Side-chain swaps in a nanobody designed against C-factor

Target, C-factor from leotiomyceta: MPGSTLATKTVLIVGANRGMGLAFAQQYAQRGWVVHGTFRKESRGEAAELLKLDCPTYELDFVDEDSINAASKAFGSQPLDLLINCAAGGNGPDKMEDTTAEELTRNLRVTTVNAVITNISSNAGSISDNDSDGNLSYRVAKAALNMVSVSTARELAPEGIACIALHPGWVKTKMSGFTGHMGPDEAVTRMLKVLDGIGMSKTGRFFHRDGQELAW

Starting nanobody, numbered sequentially along the chain: QVQLQESGGGLVQAGGSLRLSCAASGSIFRILEAGWYRQAPGKEREFVATIDSYDTTHYADSVKGRFTISRDNAKNTVYLQMNSLKPEDTAVYYCAVMALLLDRPGELRDYWGQGTQVTVSS

Predicted structure:
Amino acid sequence: MPGSTLATKTVLIVGANRGMGLAFAQQYAQRGWVVHGTFRKESRGEAAELLKLDCPTYELDFVDEDSINAASKAFGSQPLDLLINCAAGGNGPDKMEDTTAEELTRNLRVTTVNAVITNISSNAGSISDNDSDGNLSYRVAKAALNMVSVSTARELAPEGIACIALHPGWVKTKMSGFTGHMGPDEAVTRMLKVLDGIGMSKTGRFFHRDGQELAW
Amino acid sequence: QVQLQESGGGLVQAGGSLRLSCAASGSIFRILEAGWYRQAPGKEREFVATIDSYDTTHYADSVKGRFTISRDNAKNTVYLQMNSLKPEDTAVYYCAVMALLLDRPGELRDYWGQGTQVTVSS
């Protein structure tokens, strides 16, 4: 029967223990989604708020293939409608963590038609206009993540799975007080509206949190 | 090539007012976010105010109720109205914008101005 019951949707948020990842977990839980969250083993002490959601959690580190395999095995063949990668491109100096996000995507079985993969990225990864000074490792990580996003979209298009990159704007971080002052909750609220409109017609694209399409 | 030019700084007595302007020149399609930051001698640069494309604003606690950020999209200009100025507001004030380029459709860039001095005397 049309409209008799809407299927419950499932989201997996990589890097869900703080900041925007935690805000995504909290807001999707409030929407009635089934939420799964990950955090790195060394960040367990910062996961208390995530654990209060009483949702499945996984220890996952992109440089630790055993942790990726363990998380994939524990998740199993559950439906997955949305994968949000908040861990890539921002967790530490000089790490190429974003090149392993594709490995996680391949290891997770996305079984729902019209599923969406979203990588949280930045215009800092733009190669065509590289006139900013400083923070080379961050810029390289975001460039890698942008390449991963486009490649994943192309690879998974035959399976009906979309992949996008999403720029959160200037967001208050743990180092904030300088550039960004919008809180993670407000930024995530804006990004949820963008994600509500993402499907195969928009795969392989890059969006600002307020909906503007960006060039790579 | 986009450039930001701040103006409107200067010397003012405590309790006075100044209006800073930040004019963006070059091929800009749209400013998505903009802000004002300040740096006093010997201190780190600090946040003052931001405004986004929905005119949502945020202010540092030290300036709430005294400062107002605004913008004129037709002029690609961002303003900071500073009232009830105090000596501790003395700093170089910097404008920053995140802008979509007109001549490179879809390209988003962050720009900073060179700064304008505000000095508040007792």

All structures and binding outcomes were predictions drawn from modelled interfaces, and none was measured.

Trial 1. With glutamate in place of the binder's Arg109, in the CDR3 loop, predicted engagement of the target waned. Both side chains rested against target Asp129, but glutamate brought a negative charge close to that aspartate. Repulsion was the likely cause, and the starting nanobody remained the working design.

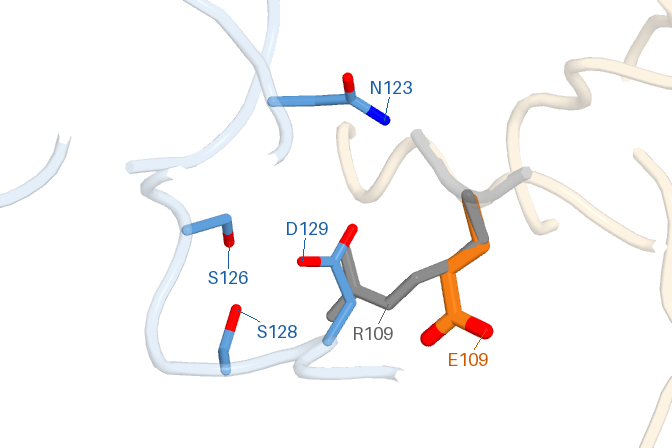
Glutamate in place of Arg109 near target Ser128 and Asp129, with the old side chain gray, the new one orange and target residues blue. Throughout, dashed lines are the polar contacts of just the one model drawn; the text goes by what most predictions agree on, which may be fewer bonds.

Trial 2. Tryptophan in place of Glu33 (CDR1), with phenylalanine in place of Leu100 and lysine in place of Arg109 (CDR3), made predicted binding far inferior to the working design's. Glu33 had lain against target Gly169 and Trp170, hydrogen-bonded to the Trp170 backbone and His208, and formed a salt bridge with Arg209. The variant could not be placed reliably on the target. A bulky, uncharged ring probably suited that polar site poorly, although the other swaps may have contributed.

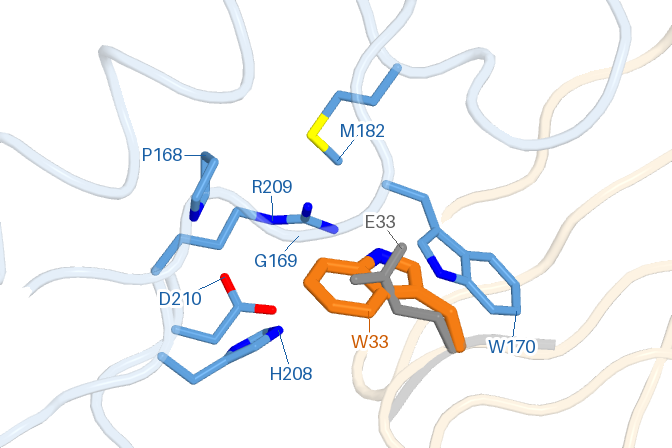
Tryptophan in place of Glu33, overlaid on the working design's pose near target Trp170, His208 and Arg209.

Trial 3. When leucine was introduced in place of Glu33, glycine in place of Ser53 (CDR2) and isoleucine in place of Leu108 (CDR3), the modelled complex was much weaker. No dependable binding geometry emerged. Leucine could not supply Glu33's polar bonds, but Leu108's fit against target Asn123 and Leu214 was also at stake, so no single swap could be blamed.

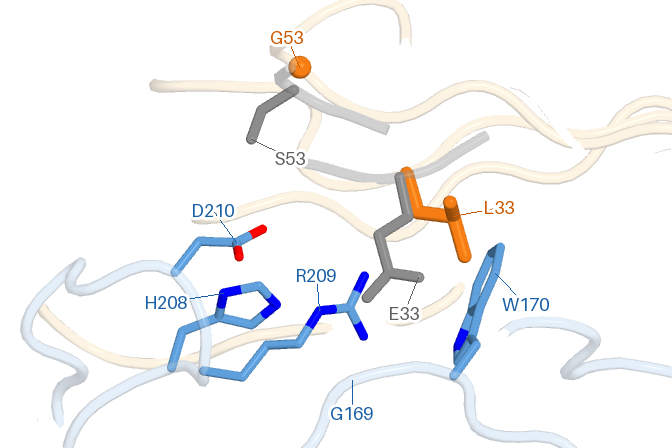
Leucine in place of Glu33 and glycine in place of Ser53, overlaid on the working design's pose near target Trp170, Arg209 and Asp210.

Trial 4. With leucine in place of Tyr54 and serine in place of Thr56 (CDR2), plus arginine in place of Glu107 (CDR3), the predicted grip on the target was tighter than before. Tyr54 had contacted target Arg190 and Asp210, whereas leucine here met only Arg190, and position 56 moved its hydrogen bond from target Arg190 to Glu186. Arg107 kept the hydrogen bond to target Ser128, settled against Asp129 and Ala215, and bonded to the Trp216 backbone. Removing a negative charge beside Asp129 plausibly helped, though this was not isolated. All three swaps entered the working design.

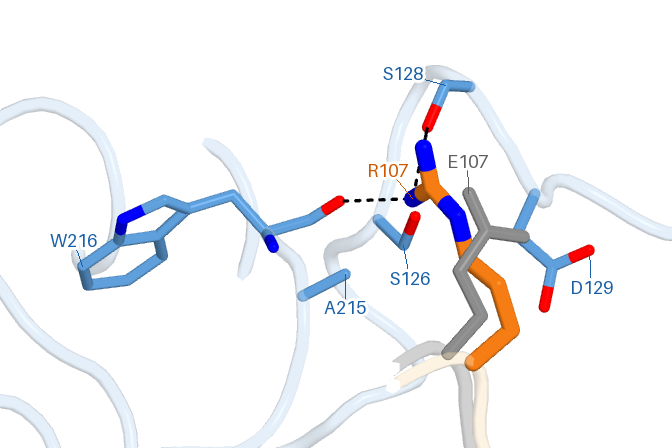
Arginine in place of Glu107, with target Ser128, Asp129, Ala215 and Trp216.

Trial 5. With lysine in place of Glu33, interaction with the target was predicted to be strongly disfavored. The binder no longer had a well-defined placement. Lysine could not reproduce the carboxylate's interactions with the target's Trp170 backbone and Arg209, and probably repelled the latter. Made alone, this swap showed that position 33 itself was sensitive.

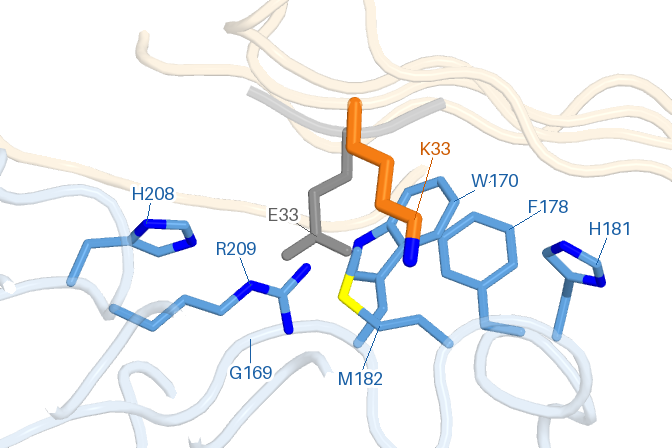
Lysine in place of Glu33, with target Trp170, His208 and Arg209.

Trial 6. After asparagine was put in place of Glu33, leucine in place of Ala34 (CDR1) and arginine in place of Val97 (CDR3), computed binding was greatly reduced. Ala34 and Val97 had only grazed target Trp170. Their larger replacements may have added crowding to the loss of Glu33's salt bridge, but the modelled arrangement was too uncertain to tell.

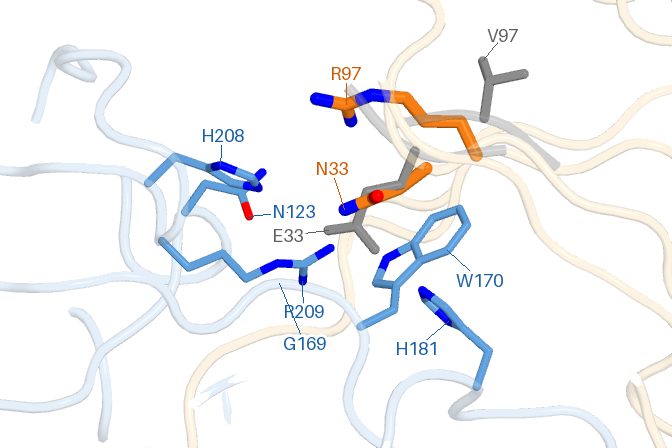
Asparagine in place of Glu33 and arginine in place of Val97, overlaid on the working design's pose near target Trp170 and Arg209.

Trial 7. With serine in place of Arg30 (CDR1), predicted engagement of the target intensified. Arginine had hydrogen-bonded to target Gln212, whereas serine made no persistent contact, so the contacts did not explain the gain. Ser30 was carried into the working design.

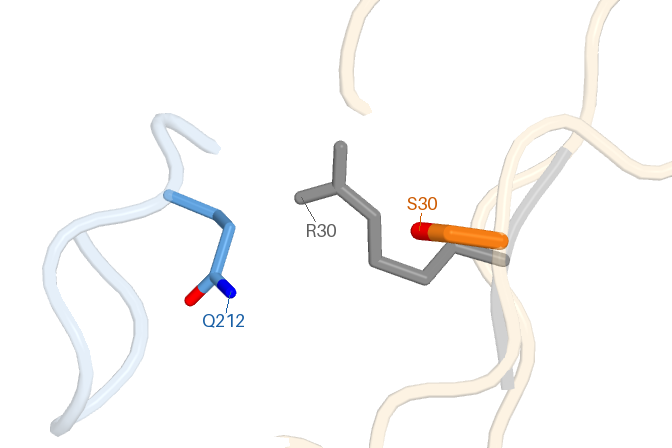
Serine in place of Arg30, with target Gln212.

Trial 8. Glycine in place of Leu32 (CDR1) left the binder far inferior to the working design in expected binding. Leucine had nestled against target His208 and Gln212, and without it no reliable placement was found. Glycine presumably gave up that packing and may also have loosened the loop bearing Glu33.

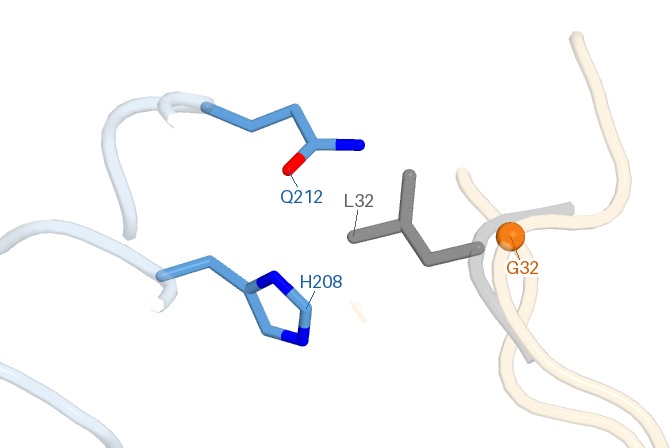
Glycine in place of Leu32, with target His208 and Gln212.

Trial 9. When glutamine was introduced in place of Glu33, serine in place of Gly35 (CDR1) and valine in place of Leu108, the predicted complex was far weaker. Its geometry was unresolved. Glutamine retained glutamate's length but lacked the charge to pair with target Arg209. Added bulk at position 35, near target Trp170, or a shorter reach from position 108 toward target Leu214 could also have mattered.

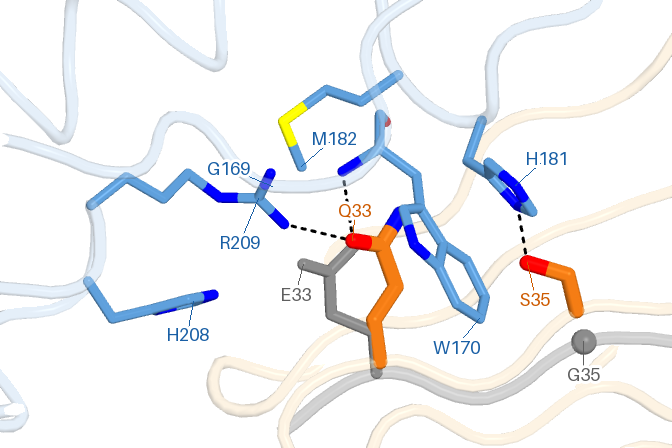
Glutamine in place of Glu33 and serine in place of Gly35, with target Trp170, His208 and Arg209.

Trial 10. With tyrosine in place of Leu54, plus glutamate in place of Met98 and arginine in place of Pro105 (CDR3), the modelled grip was much looser. Position 54 lay against target Arg190 and Asp210 both before and after, and position 105 stayed peripheral. Glu98 retained methionine's contact with target Trp170 and added hydrogen bonds to His167 and His208, while binder Glu33 lost its His208 bond and its Gly169 contact. The new carboxylate may have competed with Glu33, although the combined swaps left this unproven.

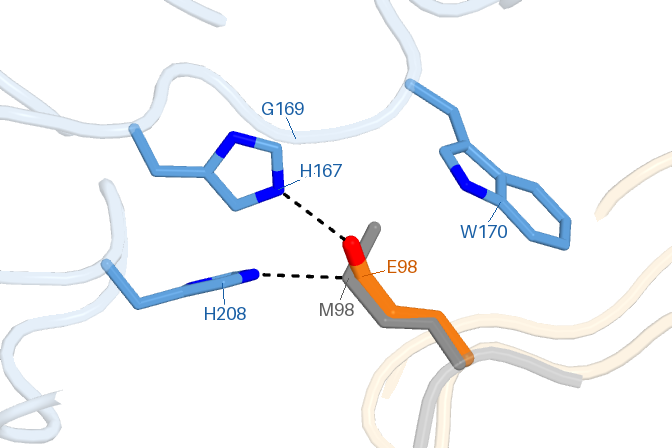
Glutamate in place of Met98, with target His167, Trp170 and His208.

Trial 11. With phenylalanine in place of His58 (CDR2), methionine in place of Leu100 and glutamate in place of Asp110 (CDR3), the computed interaction was heavily disfavored. Phe58 lacked histidine's hydrogen bond to target Glu186, Met100 still met target Gln212, and Glu110 left target Trp170 for Phe178. The binder shifted, and its Glu33 lost contact with target Gly169 and Trp170. Disengagement from Trp170 probably outweighed new hydrogen bonds elsewhere.

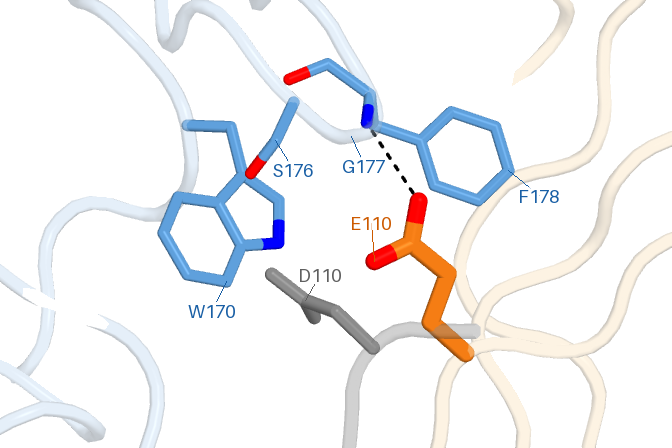
Glutamate in place of Asp110, with target Trp170 and Phe178.

Trial 12. After phenylalanine was put in place of both Leu54 and Leu100, and valine in place of Pro105, predicted binding fell sharply. Leu54 had leaned on target Arg190 and Asp210, Leu100 had met Gln212, and Pro105 had skimmed Ala215. The rings may have been too bulky, or CDR3 may have needed proline's rigidity, but no trustworthy arrangement was available to distinguish these explanations.

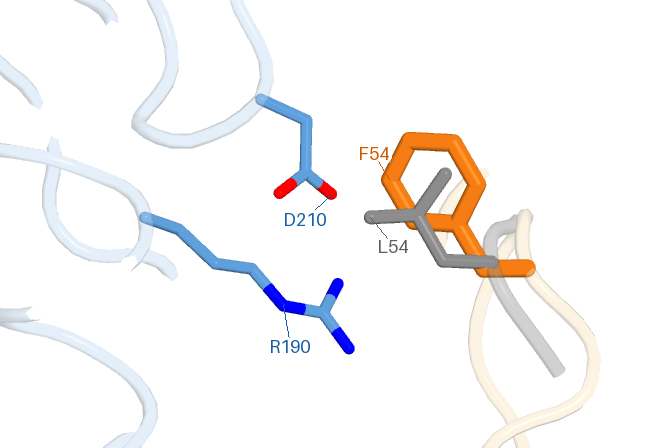
Phenylalanine in place of Leu54, with target Arg190 and Asp210.

Trial 13. With arginine in place of Leu32, aspartate in place of Glu33 and serine in place of Arg104 (CDR3), modelled engagement waned severely. The binder's position became uncertain. Aspartate preserved the charge but perhaps not the reach of Glu33. The variant also gave up the leucine beside target His208 and the arginine that had bonded to target Ser128 and Asp129, so length alone could not be held responsible.

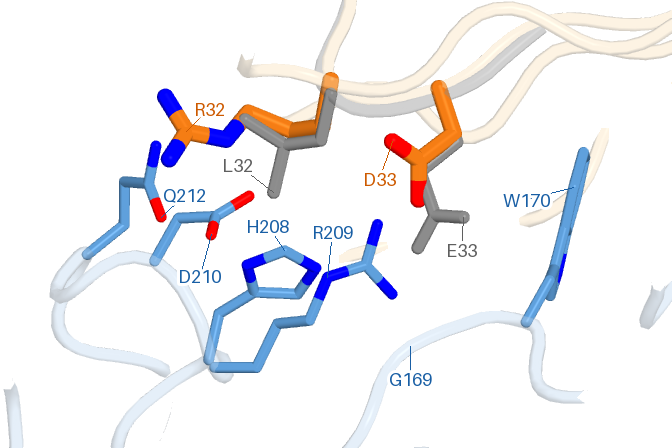
Aspartate in place of Glu33 and arginine in place of Leu32, overlaid on the working design's pose near target His208, Arg209 and Gln212.

Trial 14. Leucine in place of Arg107 made predicted binding far inferior to the working design's. In that design, Arg107 formed a salt bridge with target Asp129; leucine merely rested against Ser128 and Asp129. Binder Arg104 also lost its hydrogen bond to Ser128. A new salt bridge from binder Arg109 to Asp129 apparently did not compensate, suggesting that positive charge mattered at position 107 specifically.

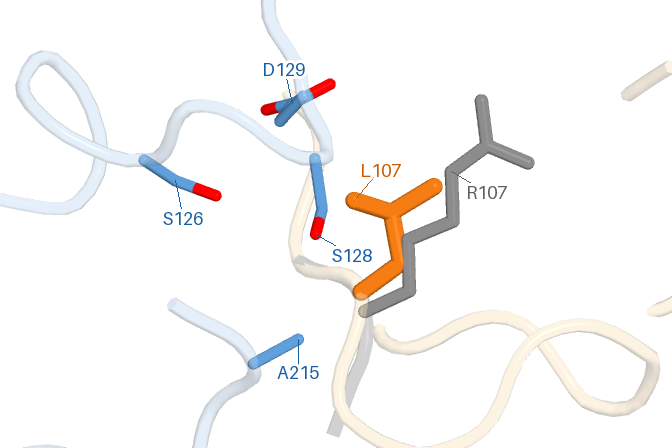
Leucine in place of Arg107, with target Ser128, Asp129 and Ala215.

Trial 15. When histidine was introduced in place of Leu32, the computed complex was much weaker. As with glycine, no convincing placement remained. Together, these single swaps suggested that the surface formed by target His208 and Gln212 suited leucine's nonpolar, branched shape, which a flat, polar ring could not mimic.

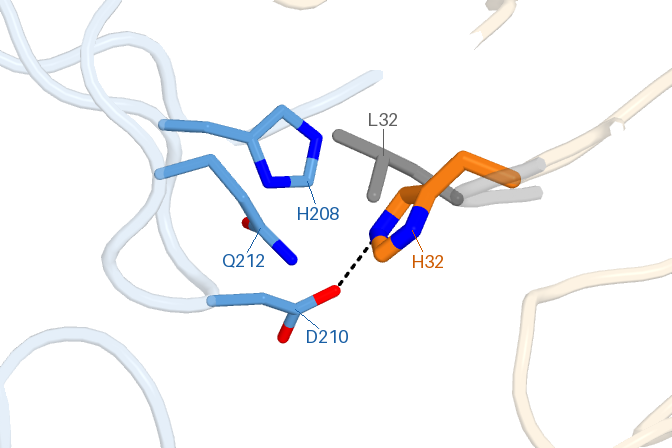
Histidine in place of Leu32, with target His208 and Gln212.

Trial 16. With proline in place of Ser53, the expected grip on the target was far looser. Serine had only brushed target Asp210 and Gln212, and proline made no lasting contact. Elsewhere, binder Glu33 lost its hydrogen bond to target His208, and framework Trp112 parted from target Thr179. Proline's constrained backbone may have distorted CDR2 and disturbed the interface indirectly.

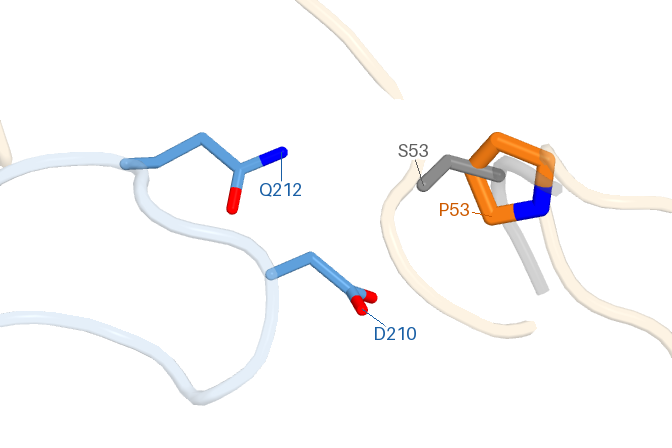
Proline in place of Ser53, with target Asp210 and Gln212.

Trial 17. With tyrosine in place of Leu54, threonine in place of Ser56 and serine in place of Arg104, interaction was predicted to be strongly disfavored. The CDR2 swaps restored the starting residues, preserving contact with target Arg190 and Asp210 and returning position 56's hydrogen bond from Glu186 to Arg190. Ser104 lost arginine's hydrogen bond to target Ser128 and salt bridge with Asp129. That loss was a plausible cause, but could not be separated from the reversions.

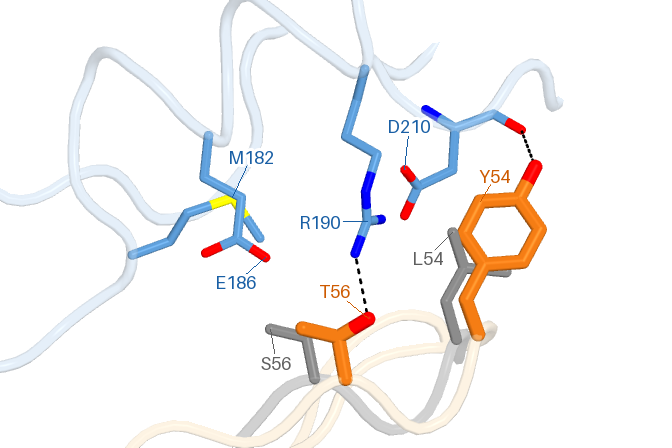
Tyrosine in place of Leu54 and threonine in place of Ser56, with target Glu186, Arg190 and Asp210.

The best design was the working design from trial 7, carrying Ser30, Leu54, Ser56 and Arg107. It was predicted to bind far better than the starting nanobody, with moderate confidence in the modelled interface.

Final nanobody: QVQLQESGGGLVQAGGSLRLSCAASGSIFSILEAGWYRQAPGKEREFVATIDSLDSTHYADSVKGRFTISRDNAKNTVYLQMNSLKPEDTAVYYCAVMALLLDRPGRLRDYWGQGTQVTVSS

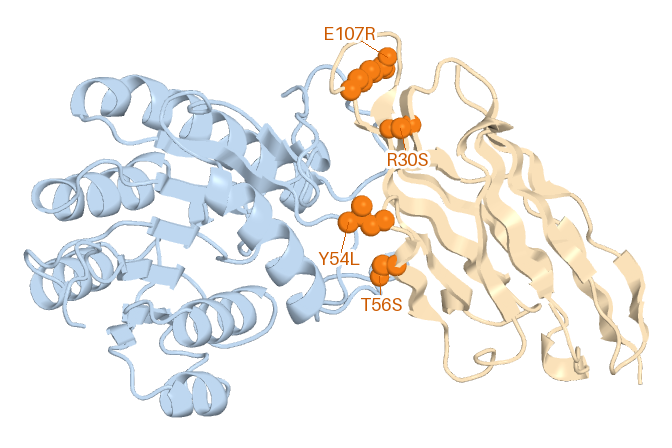
The final complex, with the target pale blue, the binder pale orange and side chains that differ from the start as orange spheres.

Overall, the predictions favored a binder with glutamate at position 33, bonding to target Trp170, His208 and Arg209, and leucine at 32, against His208 and Gln212. They also favored arginine at 107 and, less certainly, at 104, facing target Asp129. Binder Met98 and Asp110 flanked target Trp170, and Leu108 met Asn123 and Leu214, although these were changed only alongside other swaps. The same caution applied to leucine at 54, beside target Arg190, and to serine at 56 and histidine at 58, both hydrogen-bonded to target Glu186. Serine was preferred to arginine at 30 despite making no steady contact.

The predictions argued against replacing Leu32 or Glu33, removing the positive charge at 107, placing an acidic side chain beside target Asp129, or putting proline at 53. More tentatively, they disfavored an additional carboxylate at 98 and an aromatic ring at 100. New contacts elsewhere did not rescue predicted binding in any variant that disturbed the bonds of the binder's Glu33.